Student: The target is a STAS/SEC14 domain-containing protein from Pontibacter: MAPNIPNYLVVDVIHEENLLRTAWLRSVNSQEYREGLNVIRQLIREQHIRLWLSDSRQLAHVTFEDQRWILKEIIPLLVESSLRRVARVVNPDVFSYISFENMMSKAQESYSLEGYMEQFTSEETALGWLRMD

The starting minibinder is: MSFEEEELLEEADKLIDEIENGEFENQYEAFERAKKLVKRLARFMANGDVSDELISKYKALLLYLFFMGGDDDDDQ

This is the structural model for those sequences.
């Protein structure tokens, strides 16, 4: 059964690329966040998504309880899925001071994970990175 | 499997359990522990072949950091 897409979440599946494009249209509460993530998880697994773009520019702070729920209920299923690359689009004003590039580049250069995860400030650059051979 | 890899897997399992069970007083402590462990996993993986289990733990912790990776303005 195809999931109902909540009105605060944009979903676009590009089947020929196994690419899922998602965007949060506003800040959401915990119930809405978990509902949206369940829809995304279902799509990733059912549509065999390899490339996921998550435009999170409108998301607010994720609560500690949501973090624990994600680790328990979402992450294991994503690890088991066909997902190969994940790009997060964030606001420049809240761009992470923690550079995932510094943590990941050493492992990615030496081990065949090939840029599993990265953050960007624009959708265009995120899509370009996701589509690199 | 090497002793070093077994130690890393055990540390990853312990950290994940601690987070899931709410054993951290604040999210920044959990996040900092995850960042440090990801760096150690990455360094170890760069030096040789590793098990699928270690790769799975590495991906899980990266996804954890991904979902939590928005910066907090309280530090400004």
């Amino acid at each position: 059964m195809a999931p109902n897409i909540p009105n605060y979440l944009v979903v676009d599946v590009i089947h020929e690329e196994n690419l899922l494009r998602t965007a949060w249209l506003r800040s959401v509460n915990s119930q809405e966040y978990r509902e949206g993530l369940n829809v995304i998880r279902q799509l990733i697994r059912e549509q065999h998504i390899r490339l996921w773009l998550s435009d999170s520019r409108q998301l607010a702070h994720v609560t500690f309880e949501d973090q624990r729920w994600i680790l328990k209920e979402i992450i294991p299923l994503l690890v088991e899925s066909s997902l190969r690359r994940v790009a997060r689009v964030v606001n420049p004003d809240v761009f992470s001071y923690i550079s995932f590039e510094n943590m990941m580049s050493k492992a990615q250069e030496s081990y065949s994970l090939e840029g599993y995860m990265e953050q960007f400030t624009s959708e265009e650059t995120a899509l370009g990175w996701l589509r690199m051979d | 499997m090497s002793f070093e890899e077994e130690e890393l897997l055990e540390e990853a399992d312990k950290l994940i359990d601690e987070i899931e069970n709410g054993e951290f007083e604040n999210q920044y402590e959990a996040f900092e522990r995850a960042k440090k462990l990801v760096k150690r996993l990455a360094r170890f993986m760069a030096n040789g072949d590793v098990s699928d289990e270690l790769i799975s733990k590495y991906k899980a912790l990266l996804l954890y950091l991904f979902f939590m990776g928005g910066d907090d303005d309280d530090d400004q």

Where do they meet?

Tutor: The binder's three helices cover a largely hydrophobic target surface, including helical F64, L71, I75 and M103, and strand residues W52, V86, R88 and M117. All structures and binding effects here come from computation, not experiment.

Student: What is the predicted impact of A60F, Y64F and D71E? Binder A60 grazes target I75 and V79, Y64 rests on target L71, and D71 has no steady partner.

Tutor: Predicted binding is essentially unaffected, so the starting design remains the current lead. Binder F60 and F64 meet target L71, and E71 reaches target H61. The pose shifts and binder helix 1 loses contacts, perhaps cancelling the gains.

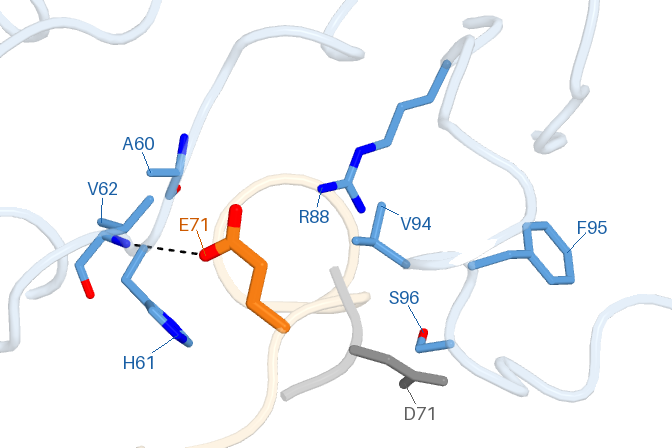
D71E near target H61 and V62, with the old side chain gray, the new one orange and target residues blue. Throughout, dashed lines are the polar contacts of just the one model drawn; the discussion ignores those that don't recur across predictions.

Student: Is the E20A, K35L, M68E variant a downgrade? These binder residues touch target R68, L71 and K72; M103; and Q67, respectively.

Tutor: Yes, a predicted downgrade. Binder L35 adds target N102, but A20 keeps only K72, and E68 hardly reaches Q67. The pose shifts and binder Q27 loses its hydrogen bond to Q67, so the cost may be spread out.

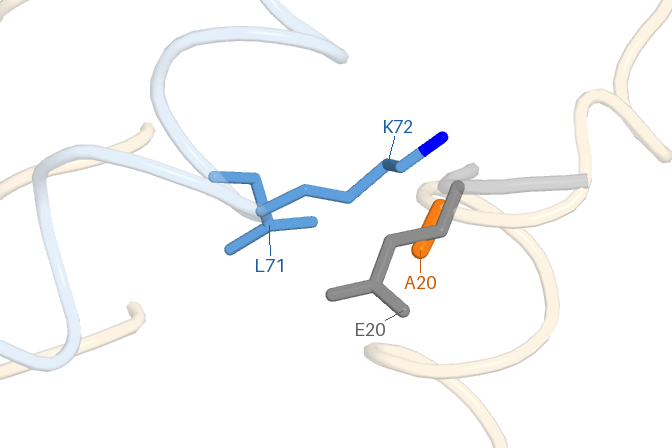
E20A beside target L71 and K72.

Student: Are A42D, Y64F and F66L likely to make it stickier? Binder A42 touches target A107, Y64 touches L71, and F66 lies against W52, V86, R88 and M117.

Tutor: Yes, it is predicted to be stickier, and becomes the current lead. Binder D42 makes only glancing contacts, and F64 keeps target L71. L66 retains a backbone hydrogen bond to target R88 and trades W52 for F100 and Q119. Leucine may fit this hollow better, though no replacement is tested alone.

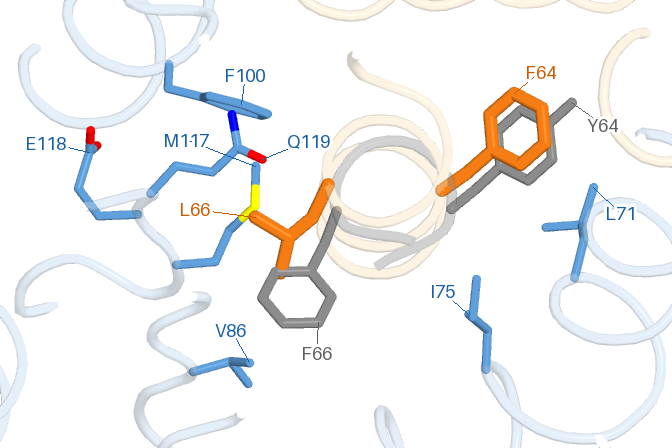
F66L and Y64F with target L71, V86, F100 and M117.

Student: What happens with K59L, L63E and L65F? Binder K59 touches target V79, L113 and Y116; L63 touches I75, L78 and Y116; L65 touches F100 and M103.

Tutor: Predicted binding falls sharply, and no reliable complex emerges. Burying a carboxylate at binder position 63 among hydrophobic side chains is a plausible cause, though the other replacements may contribute.

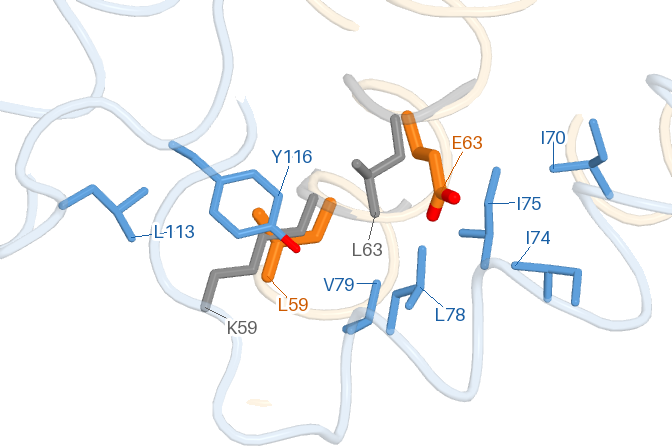
L63E and K59L, overlaid on the earlier pose, near target I75, L78, V79 and Y116.

Student: How do D42E, L63I and D72K affect binding? Binder D42 skims the target around A107, L63 sits against I75, L78 and Y116, and D72 brushes H61.

Tutor: Predicted strength decreases. Binder E42 remains peripheral, I63 keeps leucine's partners and adds target M117, and K72 reaches target Y97. These contacts don't explain the decline, although isoleucine's branching might suit the helix less.

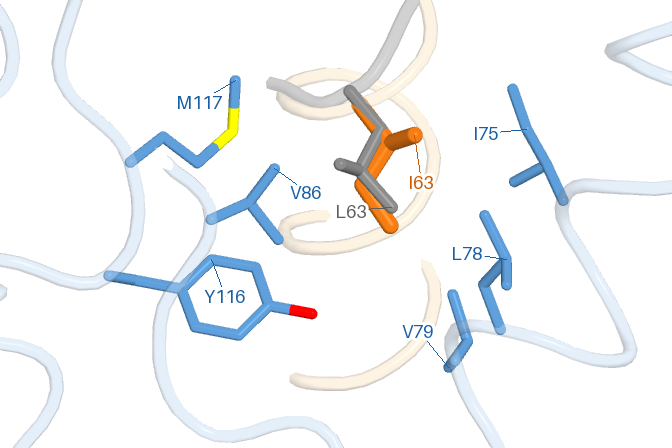
L63I among target I75, L78, Y116 and M117.

Student: Would E20Q, I55M and D72W be a step down? Binder E20 touches target L71 and K72, with a backbone hydrogen bond to R68. I55 meets target Y111, and D72 brushes H61.

Tutor: No, a predicted lateral move, so the current lead stays. Binder Q20 hydrogen-bonds to target L71's backbone instead, M55 switches to L113, and W72 only grazes Q67. These look like even exchanges.

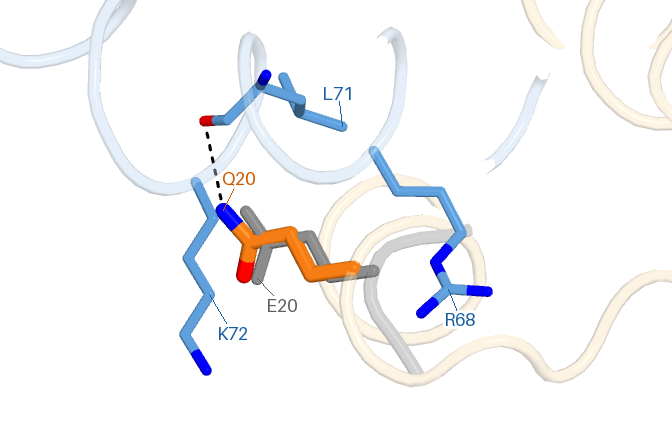
E20Q beside target R68, L71 and K72.

Student: Might D42E, F64M and L66E tighten the grip? Binder D42 is peripheral, F64 touches target L71, and L66 nestles among V86, R88, F100, M117 and Q119.

Tutor: No, the predicted grip is far weaker, with no dependable pose. Despite nearby target R88, the hollow around binder position 66 is largely nonpolar, so glutamate probably sheds water there without compensation. Losing the ring at binder position 64 could also matter.

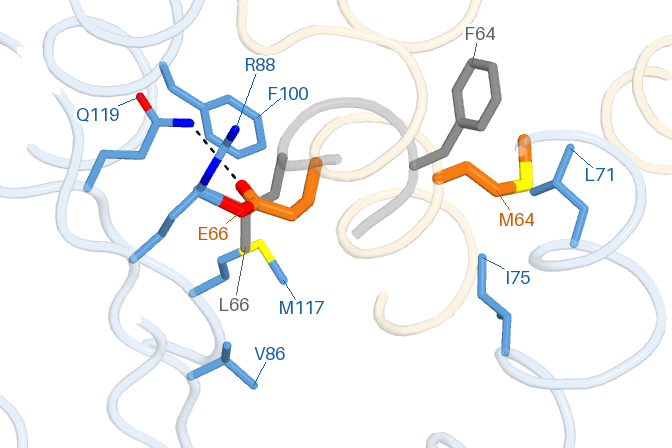
L66E and F64M near target L71, V86, R88 and F100.

Student: What happens with F31Y, S56R and M68A? Binder F31 has no steady partner in the current lead, S56 grazes target V79, and M68 touches Q67.

Tutor: Predicted binding goes up, and this becomes the current lead. Binder Y31 hydrogen-bonds to target Q67 and lies against Y97 and I98. R56 rests on target V79 and forms a salt bridge with E80, while A68 makes only faint contacts. Both new polar links plausibly help, but their shares are unknown.

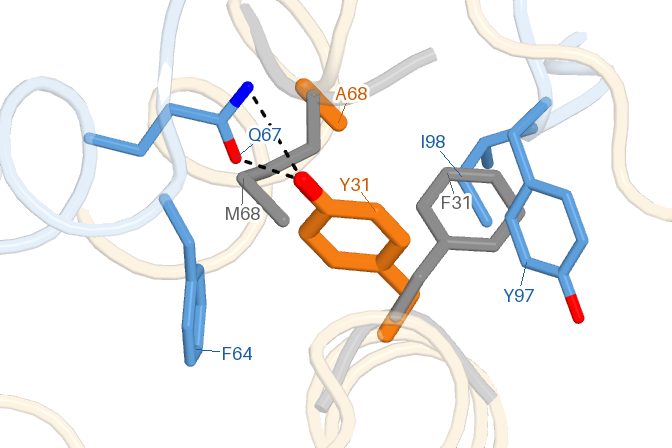
F31Y and M68A near target Q67, Y97 and I98.

Student: What is the impact of E20I, D42A and Q76N? Binder E20 touches target L71 and K72, D42 now hydrogen-bonds to S105, and Q76 has no steady partner.

Tutor: Predicted strength is about the same, and the current lead stands. Binder I20 keeps both partners, A42 loses the hydrogen bond, and N76 stays free. Neither acid seems essential.

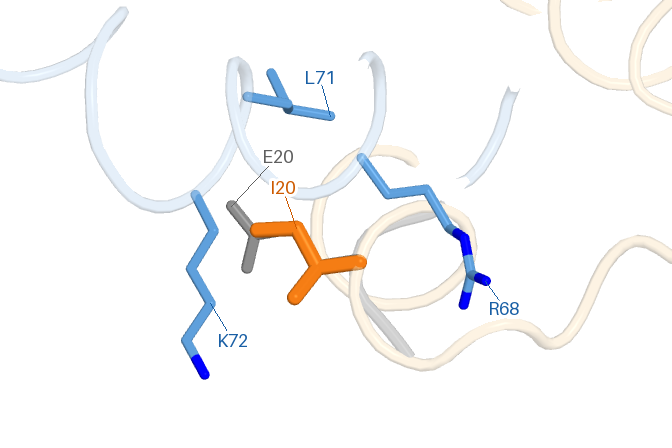
E20I beside target L71 and K72.

Student: Should V38M, A46R and A68Y count as a downgrade? Binder V38 touches target M103, A46 skims A107, and A68 skims Q67, R88 and I98.

Tutor: Yes, the prediction is worse. Binder Y68 meets target Q67, but M38 and R46 find no steady partners. Losing valine's contact might matter, or tyrosine may crowd the binder's loop.

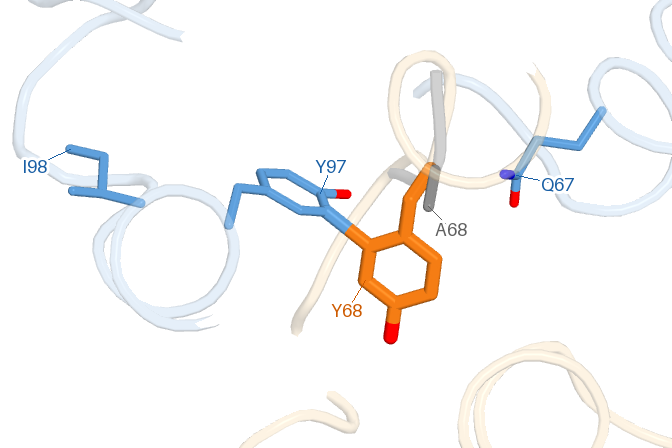
A68Y near target Q67, Y97 and I98.

Student: Could E20D, F67R and G69M make it stickier? Binder E20 touches target L71 and K72. F67 touches W52, with a backbone hydrogen bond to Q67, and G69 grazes V62 and Q67.

Tutor: No, it is predicted to be far less sticky, without a credible pose. F67R is my main suspect, since it puts a charge into a hydrophobic pocket, but it isn't tested separately.

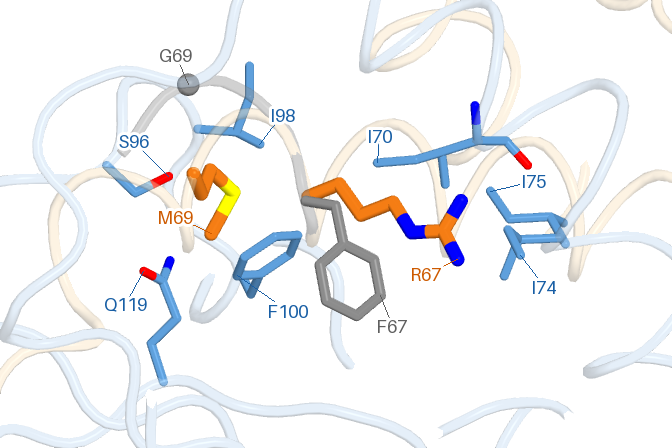
F67R and G69M, overlaid on the earlier pose, near target I70, I74, I75 and F100.

Student: Where does binding go with E20I, N21S and D71G? Binder E20 touches target L71 and K72, N21 brushes R68, and D71 brushes V94.

Tutor: It is expected to stay put, as does the current lead. Binder I20 again keeps both partners, S21 has none, and G71 stays marginal. Binder V38 also loses target M103, which suggests that this loss alone doesn't explain the decline in the V38M variant.

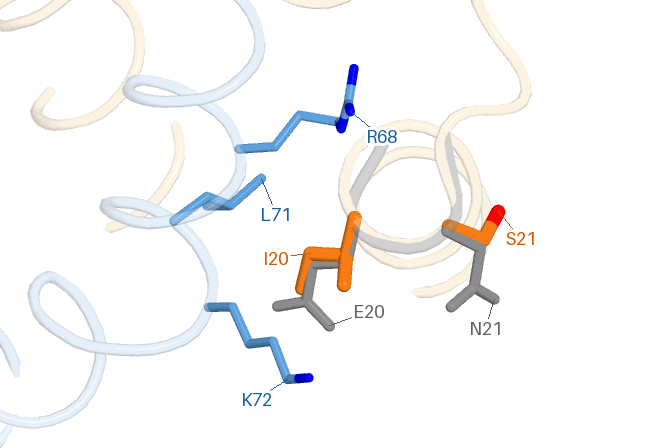
E20I and N21S near target R68, L71 and K72.

Student: What effect do D42A, L66M and G70A have? Binder D42 bonds to target S105, L66 contacts V86, R88, F100 and M117, and G70 skims V94.

Tutor: Predicted strength barely changes, so none is kept. Binder A42 disengages and A70 still skims V94. M66 keeps target M117 and the backbone bond to R88, so another flexible, nonpolar side chain seems acceptable there.

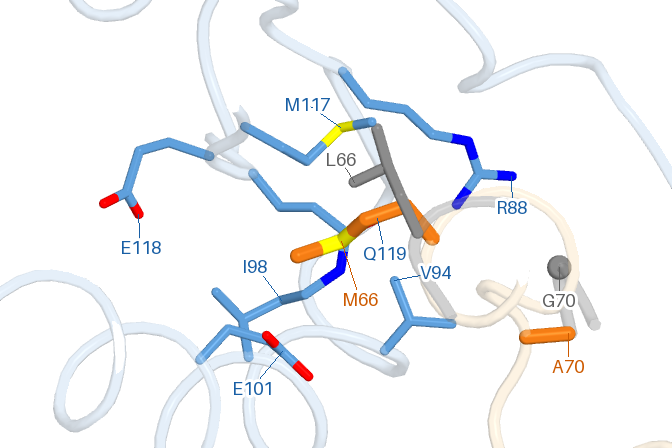
L66M and G70A near target R88, V94 and M117.

Student: Is the E32Q, A60V, G69A variant a step backward? Binder E32 has no steady partner, A60 grazes target L71, I75 and V79, and G69 grazes V62 and Q67.

Tutor: No, a sideways step in the prediction, and it isn't adopted. Binder Q32 stays free, V60 settles against target I75, and A69 brushes R88. As with A60F, extra bulk at position 60 brings contact without evident benefit.

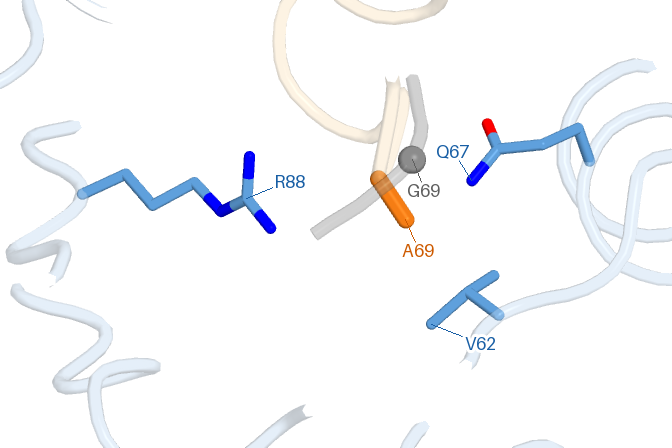
G69A near target V62, Q67 and R88.

Student: Are Y31L, L66F and F67Y likely to strengthen the hold? Binder Y31 engages target Q67, Y97 and I98, L66 fills the hollow by V86 and F100, and F67 meets W52.

Tutor: No, the predicted hold is much weaker. Binder L31 loses all steady contacts, F66 trades target V86 for E118, and Y67 keeps W52 and adds I70. The lost hydrogen bond to Q67 and a hydroxyl in a nonpolar pocket may both cost. F66 also occurs in the starting design, so it is unlikely to explain everything.

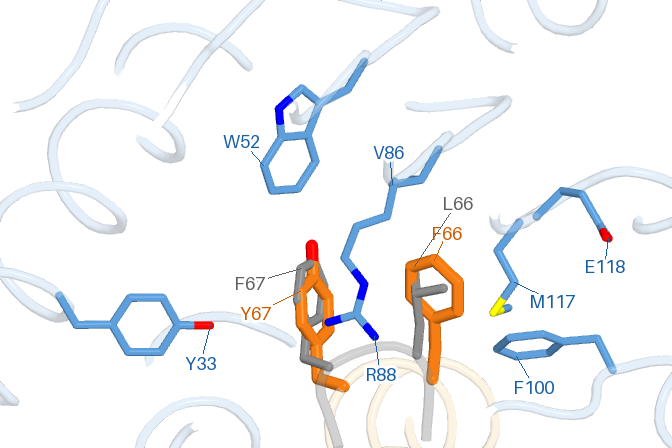
L66F and F67Y among target W52, V86, R88 and F100.

Student: What happens with D42A, G70A and D71P? Binder D42 bonds to target S105, while G70 and D71 skim V94.

Tutor: Predicted binding holds level, leaving the current lead in place. Binder A42 touches target M103 instead, A70 remains marginal, and P71 has no steady partner. Again, the S105 bond appears dispensable.

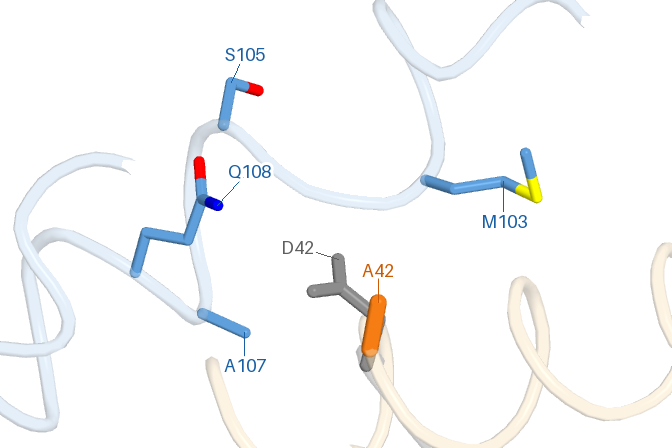
D42A near target M103, S105 and A107.

Student: Which design comes out best overall?

Tutor: The one carrying A42D, Y64F and F66L together with F31Y, S56R and M68A. It is predicted to bind better than the start, with a confidently modelled interface: MSFEEEELLEEADKLIDEIENGEFENQYEAYERAKKLVKRLDRFMANGDVSDELIRKYKALLLFLLFAGGDDDDDQ

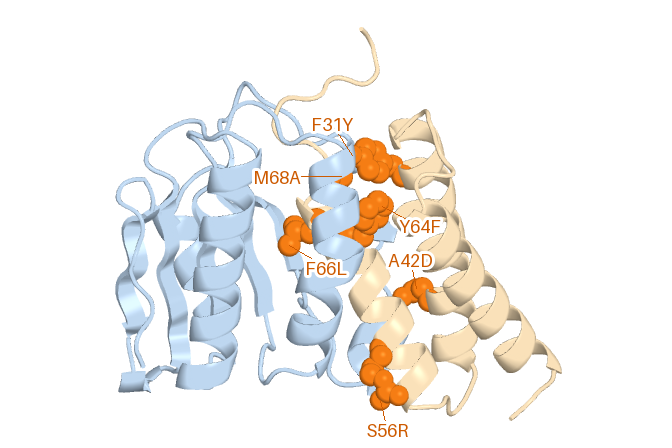
The final complex, with the target pale blue, the binder pale orange and side chains that differ from the start as orange spheres.

Student: So what does this target want from a binder?

Tutor: The predictions favor a hydrophobic core on binder helix 3: leucine at 63 against target I75, L78 and Y116; leucine or methionine at 66 by M117, with its backbone bonded to R88; and phenylalanine at 67 against W52. Binder F64 and L65 extend that surface over target L71 and F100.

Around the core, they favor tyrosine at binder position 31 for target Q67 and arginine at 56 for target E80, with a small residue at 68, though these three arrive together. Binder positions 20, 42, 60, 70 and 71 accept several side chains.

Above all, the predictions argue against charge at binder positions 63, 66 and 67, and against combining the loss of Y31 with bulkier side chains at 66 and 67. Each warning rests on grouped replacements, so the blame on any one residue remains an inference.